# Side-chain substitutions in a minibinder against a Sediminibacterium hemerythrin-domain protein

The site on this hemerythrin HHE cation binding domain-containing protein from Sediminibacterium poses a mixed chemical problem: exposed leucines and tyrosines offer nonpolar surface, while nearby arginines and lysines need water or polar partners. The binder is a 65-residue miniprotein with two helices. All structures and binding outcomes here are computed, not measured in a laboratory.

Target sequence: MKRHIALQPLSREHHSGLLLAQLLRNDMPNYKGMPADTAGKIVYAKAYFQQTLLSHFEKEERIYEQCSGLTKELDTLLTEILAEHEALKQVFTQLDSVTTREDQLNEIGILLNDHIRKEEKQLFPMLEQYCDEALFEKFRLLL

Starting binder: QFLGLSEEEMKEIMESMLEMAKYVAKEFMEDDDEEVDEEELEEIVESMVEMFFEMFIIWYKLLNQ

Predicted starting complex, target first:
Amino acid sequence: MKRHIALQPLSREHHSGLLLAQLLRNDMPNYKGMPADTAGKIVYAKAYFQQTLLSHFEKEERIYEQCSGLTKELDTLLTEILAEHEALKQVFTQLDSVTTREDQLNEIGILLNDHIRKEEKQLFPMLEQYCDEALFEKFRLLL
Amino acid sequence: QFLGLSEEEMKEIMESMLEMAKYVAKEFMEDDDEEVDEEELEEIVESMVEMFFEMFIIWYKLLNQ
Repeated sequence: MKRHIALQPLSREHHSGLLLAQLLRNDMPNYKGMPADTAGKIVYAKAYFQQTLLSHFEKEERIYEQCSGLTKELDTLLTEILAEHEALKQVFTQLDSVTTREDQLNEIGILLNDHIRKEEKQLFPMLEQYCDEALFEKFRLLL
Repeated sequence: QFLGLSEEEMKEIMESMLEMAKYVAKEFMEDDDEEVDEEELEEIVESMVEMFFEMFIIWYKLLNQ
């Protein structure tokens, strides 16, 4: 499966997000050198959020704004995706080393994983179907 | 020594990162009902390890402040 070259930078960031999502799960095996307890996972998640996830959402939101109105199907999916961005921003912002529980981290891992899979398996194929090359060239400028 | 870690420790950590990345990449690709393309899997795994190692450095420094 070849991703359109304009979307490839976002897909690479999605791959790192899938690893974070797995790290936050409560059924993950312990991997040497990776956080295994709640406190370590929170430090890692906060770092990822600040270093990567916020800017990732901003880049996507700039592109998605350009896709409004192409089809009703795409508009519906984009509405879902944007709501998930807001939900994810909220849960990452609320991470707290004292009050955040292991089951809450697990839920965030599931949410992040499902969000990334929705973009990669549903949204990006629709963008590749409905966006012309001029629009993809505009995406390259906005990323 | 990198980050105060021995060569052996770094090797074990890198092997662990590779193992994790392979698991996650396979699950991601197996969502489709087709056989996993091994070249695509390797590309995804390499990308994951590169970015994960960057985050590992950040995390390890924060942990050891």

Each mutant is built on and compared with the current lead, initially the starting binder. Substitutions always refer to the binder.

(1) In p.Phe28Met + p.Glu40Asn + p.Met55Lys, Phe28 originally lies against target Leu18, Glu120 and Lys121, Glu40 grazes target Met1, and Met55 meets target Tyr44, Ala47, Tyr48 and Gln51. Were the binder to take on these substitutions, the predicted result would be a loss of binding. The new Met28 contacts only target His15 and Leu18, Asn40 has no stable partner, and Lys55 shifts to target Tyr48 and Thr52. Reduced packing at either 28 or 55 could be responsible.

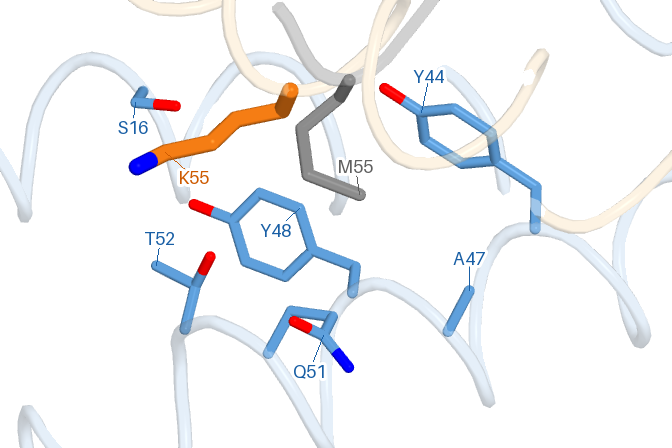
p.Met55Lys near target Tyr44, Tyr48 and Thr52, with the old side chain gray, the new one orange and target residues blue. Throughout, dashed lines are the polar contacts of just the one model drawn; some don't hold up in repeat predictions, and the text doesn't count them.

(2) p.Met20Leu replaces a first-helix methionine resting on target Leu19, Gln22, Leu23 and Tyr31. Relative to the current lead, it seems to leave modelled complex formation about the same, and is not retained. Leucine trades target Gln22 for Met28 and Met34, suggesting that either nonpolar side chain fills this space adequately.

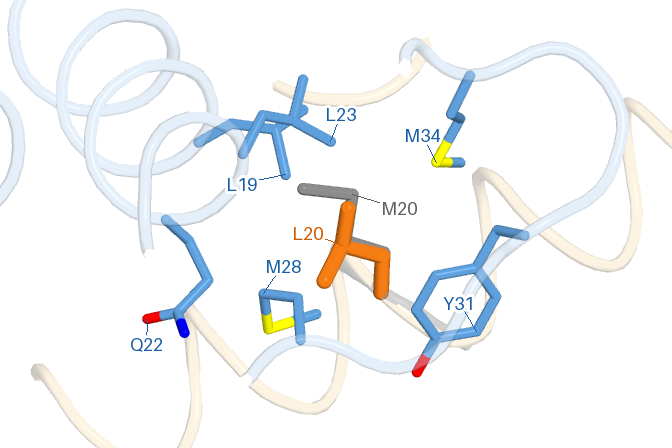
p.Met20Leu among target Leu19, Leu23, Tyr31 and Met34.

(3) p.Glu12Tyr + p.Glu19Trp + p.Val24Ile + p.Leu62Phe alters residues that respectively form a salt bridge with target Lys32 and touch target Tyr31, Leu18/Leu19/Gln22 and Val43. The predicted binding outcome is a large loss. The salt bridge disappears, Ile24 misses target Leu18, and binder Ser16 leaves the target's Tyr31–Lys32 loop. The larger side chains reach no new partners, so their bulk may disturb the fit.

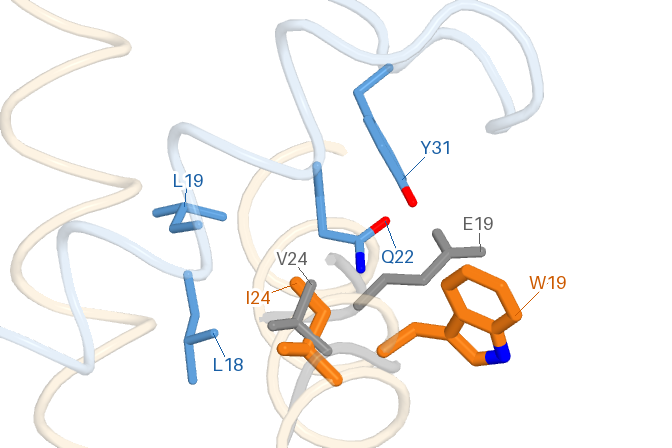
p.Val24Ile and p.Glu19Trp beside target Leu18, Leu19, Gln22 and Tyr31.

(4) p.Phe52Leu removes a second-helix ring that contacts target Leu19, Met34 and Tyr44. Predicted affinity stands above that of the current lead, and this mutant takes its place. Leu52 touches only target Leu19, but binder Met55 now reaches target Leu19 and Met34. The smaller residue may let its neighbors settle more comfortably.

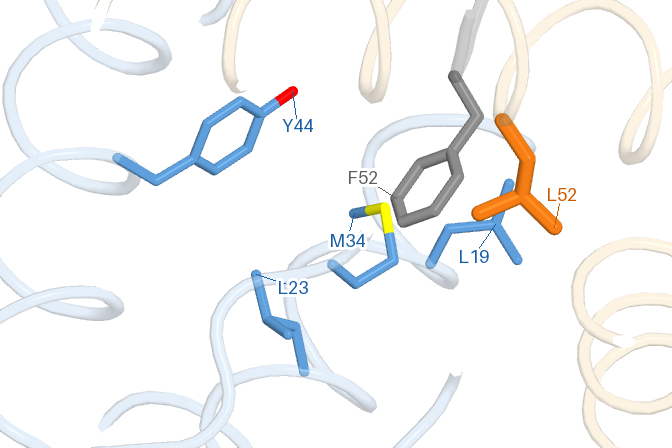
p.Phe52Leu near target Leu19, Met34 and Tyr44.

(5) p.Met48Ile changes a second-helix residue lying across target His15, Leu18 and Leu19. Were the binder to adopt it, the expected result would be a large loss of binding. Isoleucine fails to reach target Leu18, and binder Phe28 loses its packing with target Lys121. A shorter side chain branched at the β-carbon probably cannot follow the surface as flexible methionine does.

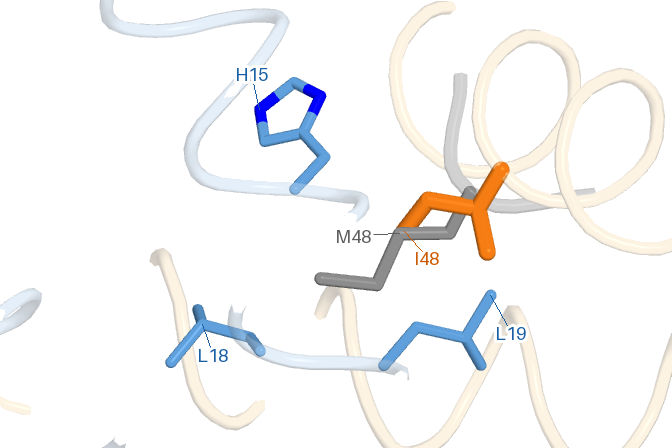
p.Met48Ile against target His15, Leu18 and Leu19.

(6) p.Ser16Phe replaces a serine that touches target Lys32 and hydrogen-bonds to its backbone. Relative to the current lead, it seems to disfavor complex formation in the model. The ring contacts target Tyr31 and Lys32 but cannot supply the hydrogen bond, and it may be too bulky so close to the loop.

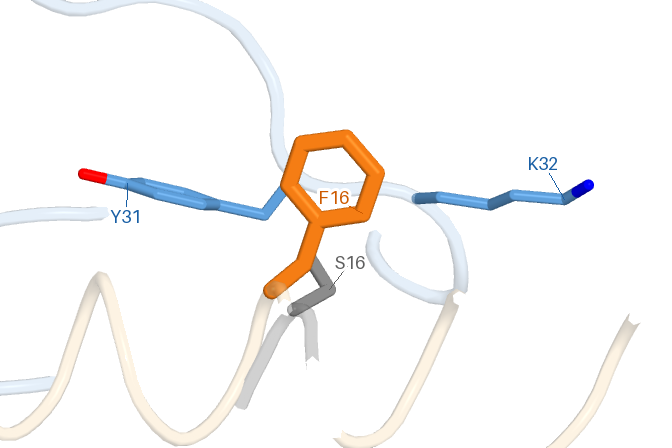
p.Ser16Phe beside target Tyr31 and Lys32.

(7) p.Leu52Ile exchanges the leucine on target Leu19 for its isomer. The computed binding outcome is a loss. Isoleucine touches the same residue, so the contacts offer no explanation, though β-branching may suit this helical position less well.

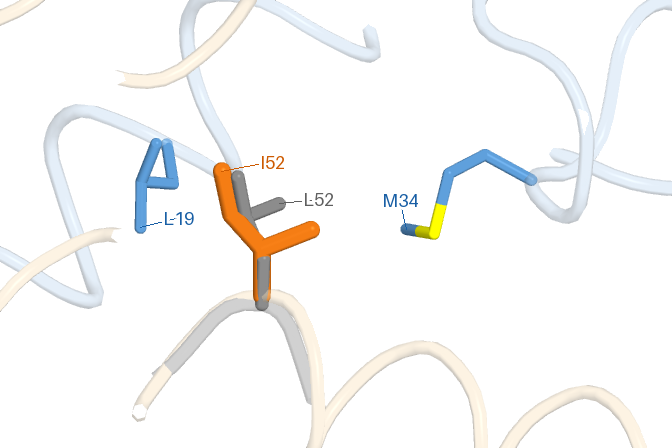
p.Leu52Ile near target Leu19 and Met34.

(8) In p.Tyr23His + p.Phe28Tyr + p.Met55Leu, the outgoing Tyr23 rests on target Gln22, Phe28 on target Leu18, Glu120 and Lys121, and Met55 on target Leu19, Met34 and Tyr44. Predicted affinity falls far below that of the current lead. His23 only brushes the target, Tyr28 keeps much of the old packing, and Leu55 gives up target Leu19 and Met34 for Tyr48. Binder Ile58, Trp59 and Leu62 also lose contacts, suggesting a looser second helix, though no one substitution is isolated.

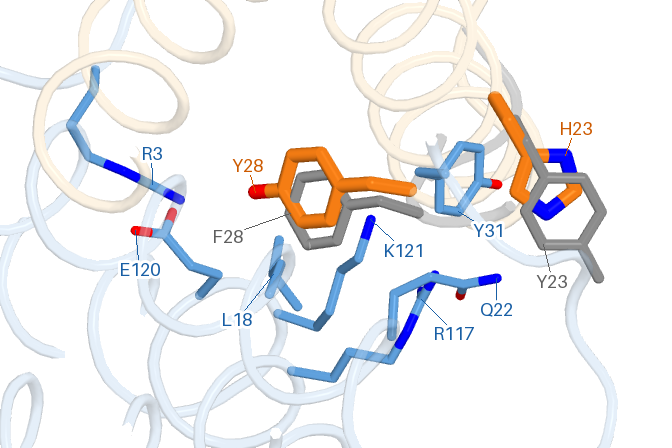
p.Phe28Tyr and p.Tyr23His near target Leu18, Gln22, Glu120 and Lys121.

(9) p.Ser16Gly + p.Met20Leu + p.Ile44Val changes the serine bonded to target Lys32, the methionine on target Leu19, Gln22 and Tyr31, and the isoleucine on target His15. Were the binder to take on all three, the predicted result would be improved binding, so this mutant becomes the current lead. Gly16 forfeits the hydrogen bond, Leu20 adds target Leu23, Val44 stays on target His15, and binder Met17 regains target Met34. Smaller side chains may permit a closer fit. Leu20 alone is neutral in mutant 2, so the other substitutions or the combination probably matter.

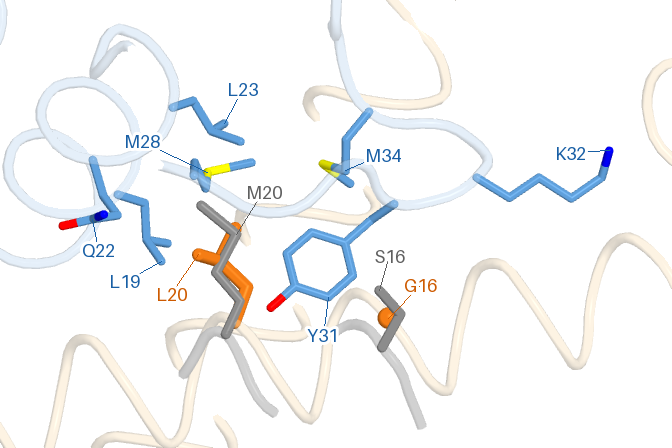
p.Met20Leu and p.Ser16Gly near target Leu19, Leu23, Tyr31 and Lys32.

(10) In p.Ile13Leu + p.Ala21Asn + p.Asp32Leu + p.Glu40Gln, Ile13 initially contacts target Lys32 and Gly33, Asp32 pairs with target Lys121, and Ala21 and Glu40 make only glancing contact. The set seems to strongly disfavor modelled complex formation. Leu13 keeps only target Gly33, and Asn21 hydrogen-bonds to target His15. Binder Asp31 takes over the lost salt bridge, but binder Phe28 detaches from target Lys121. Disruption at this edge is one plausible cause.

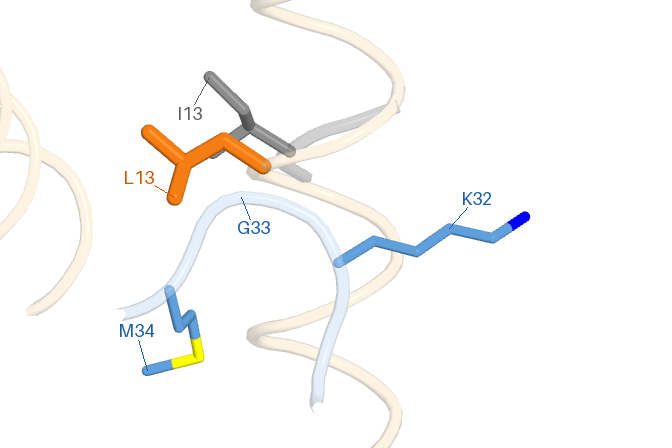
p.Ile13Leu beside target Lys32, Gly33 and Met34.

(11) p.Met55Glu puts a carboxylate where methionine meets target Tyr44, Ala47 and Tyr48. With the current lead as the comparison, the predicted binding outcome is a loss. Glutamate retains only target Tyr44, and binder Ile58 and Trp59 each shed contact. This largely nonpolar patch probably offers little to repay desolvation of an acid.

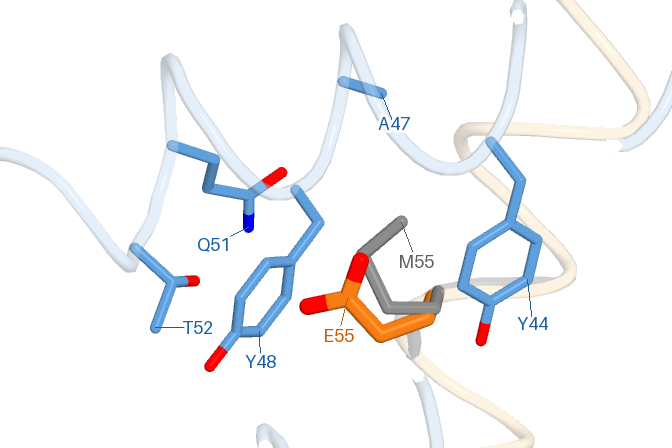
p.Met55Glu against target Tyr44, Ala47 and Tyr48.

(12) In p.Glu12Leu + p.Asp31Met + p.Glu40Lys + p.Phe56His, the original residues respectively touch target Lys32, form a salt bridge with target Arg117, graze target Met1 and rest on target Gly33. Expected affinity stands below that of the current lead. Leu12 nearly leaves the surface, Met31 cannot keep the salt bridge, and Lys40 approaches the like charge of target Lys2. His56 gains a hydrogen bond to the backbone of target Gly33, but removing three acids near basic residues may outweigh it.

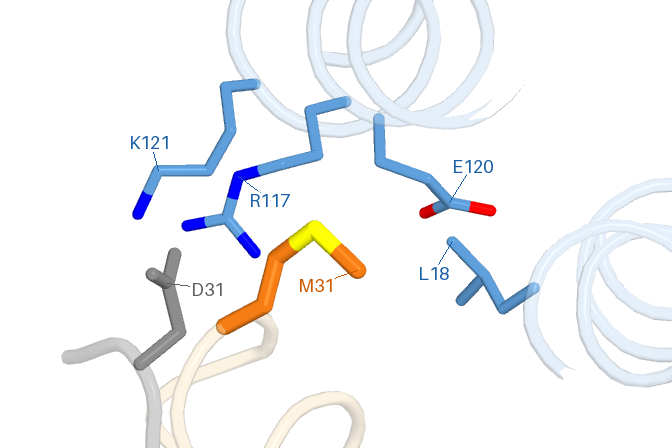
p.Asp31Met near target Arg117 and Lys121, with the old binder laid onto the new pose.

(13) p.Leu62Val shortens a residue near the binder's C-terminus that covers target Val43. Were the binder to carry it, the computed result would be a loss of binding. Valine still touches target Val43, but binder Met55 loses target Ala47 and Tyr48, and binder Leu20 loses target Leu19. The shorter side chain may change how the helices sit.

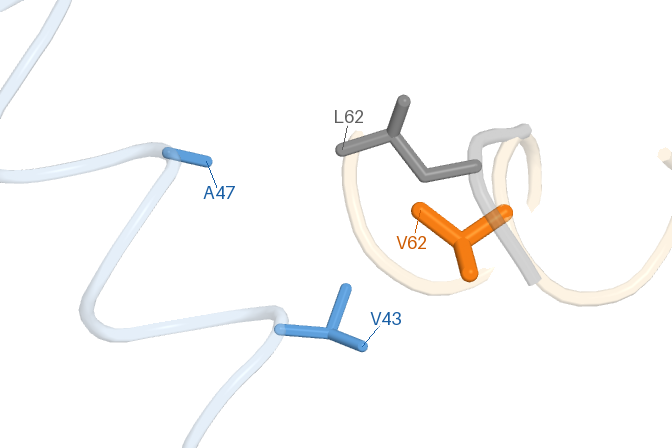
p.Leu62Val near target Val43 and Ala47.

(14) In p.Leu5Phe + p.Ser47Asp + p.Met55Arg, Leu5 has no stable target contact, Ser47 skims target His15, and Met55 lies on target Tyr44, Ala47 and Tyr48. The set seems to leave predicted complex formation essentially unaffected, and is not retained. Phe5 remains unengaged, while Asp47 forms a salt bridge with target Arg12 and a hydrogen bond with target His15. Arg55 keeps both tyrosines and hydrogen-bonds to target Gln51. Packing losses at binder Met17, Leu20 and Ile58 may offset these polar gains.

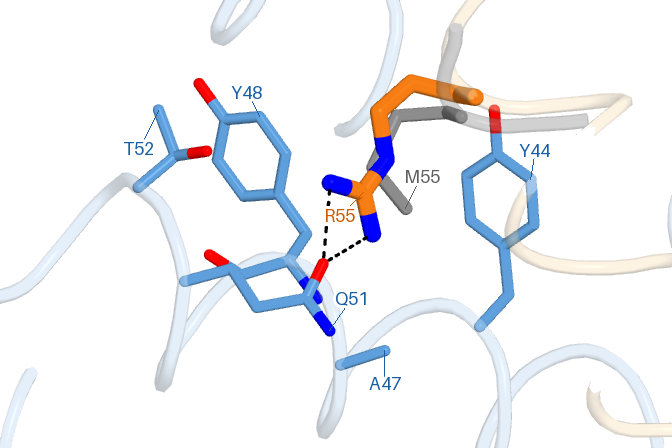
p.Met55Arg among target Tyr44, Tyr48 and Gln51.

(15) In p.Ile13Trp + p.Leu20Met + p.Phe28Leu + p.Leu63Asn, Ile13 starts on target Lys32 and Gly33, Leu20 in the patch around target Leu23, Phe28 on target Leu18, Arg117, Glu120 and Lys121, and Leu63 at the fringe of target Val43. The modelled binding outcome is a large loss. Trp13 keeps only target Gly33, Met20 adds target Met34, and Asn63 stays marginal. Leu28 packs against target Leu18 alone, making removal of the ring a plausible but unisolated cause.

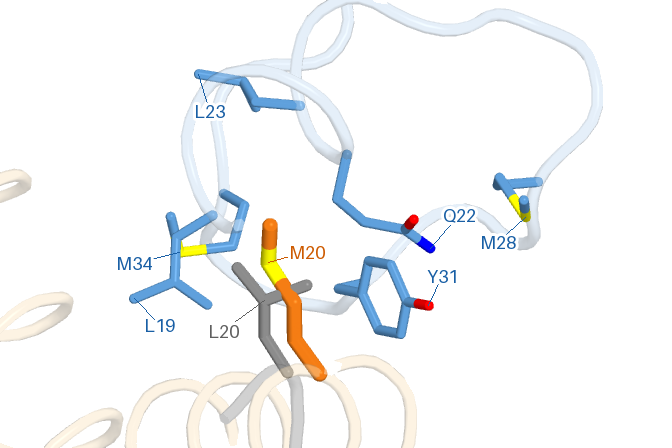
p.Leu20Met among target Leu19, Leu23, Tyr31 and Met34.

(16) p.Glu19Leu + p.Met51Asn + p.Met55Leu replaces the glutamate on target Tyr31, the methionine across target Arg12, His15 and Ser16, and the methionine on target Tyr44, Ala47 and Tyr48. Predicted affinity stands far below that of the current lead. The new leucine at 19 keeps its partner, but Asn51 retains only target Ser16 and Leu55 only target Tyr44. Binder Trp59 also loses its hydrogen bond to the backbone of target Gly40. The shorter replacements probably cannot span the surface that the methionines cover.

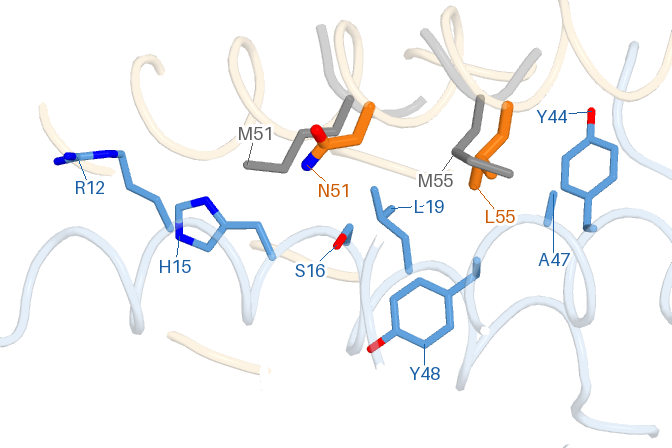
p.Met51Asn and p.Met55Leu near target Arg12, His15, Ser16, Tyr44 and Tyr48.

(17) In p.Gln1Ser + p.Ile13Thr + p.Tyr23Phe + p.Ser47Asp, Gln1 is unengaged, Ile13 contacts target Lys32 and Gly33, Tyr23 rests on target Gln22, and Ser47 skims target His15. Were the binder to take on this set, the predicted result would be improved binding, and it becomes the current lead. Ser1 stays free, Thr13 keeps target Gly33, Phe23 keeps target Gln22, and Asp47 forms a salt bridge with target Arg12. That charge pair may contribute, but it also appears in the neutral mutant 14 and is never tested alone.

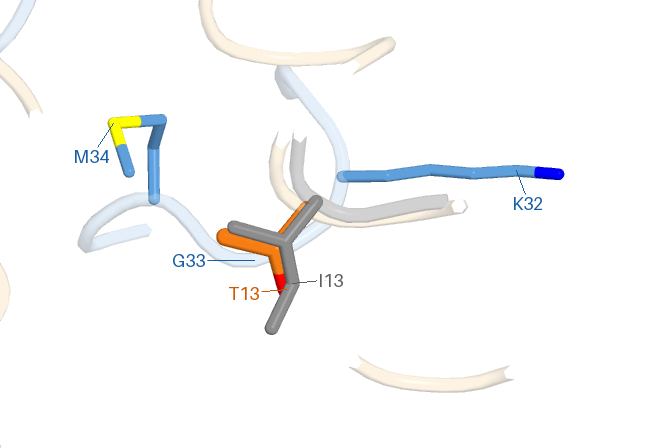
p.Ile13Thr beside target Lys32, Gly33 and Met34.

Mutant 17 is the best design overall, with a confidently modelled interface and predicted binding far better than at the start. It carries p.Gln1Ser + p.Ile13Thr + p.Ser16Gly + p.Met20Leu + p.Tyr23Phe + p.Ile44Val + p.Ser47Asp + p.Phe52Leu.

Final binder: SFLGLSEEEMKETMEGMLELAKFVAKEFMEDDDEEVDEEELEEVVEDMVEMLFEMFIIWYKLLNQ

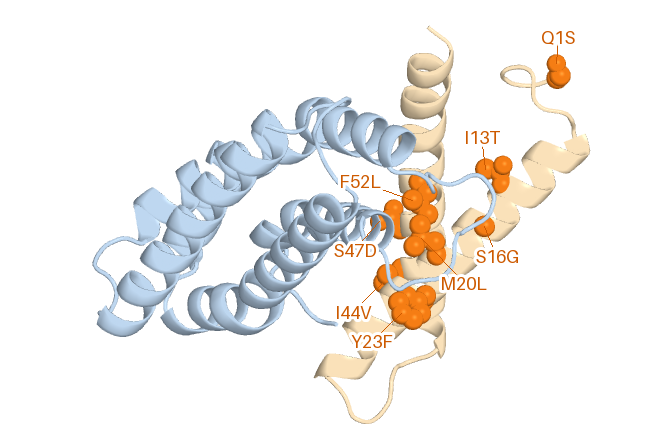
The final complex, with the target pale blue, the binder pale orange and side chains that differ from the start as orange spheres.

For this target, the predictions favor a closely fitted nonpolar core around its Leu19, supplied by binder leucine or methionine at 20, valine at 24, methionine at 48 and leucine at 52. Along the second helix they favor long methionines at 51 and 55, and leucine at 62 on target Val43. Binder Trp59, never varied, anchors this end against target Tyr44 and the backbone of target Gly40. At the rim they favor a small binder residue at 16, phenylalanine at 28, and aspartates at 31, 32 and 47 facing target Arg117, Lys121 and Arg12, although the evidence here comes mostly from combined substitutions.

Single substitutions argue against β-branched residues at binder positions 48, 52 and 62, an aromatic ring at 16 or 52, and an acid at 55. Less directly, the predictions also disfavor leucine at 55 and the removal of acids facing the target's basic edge.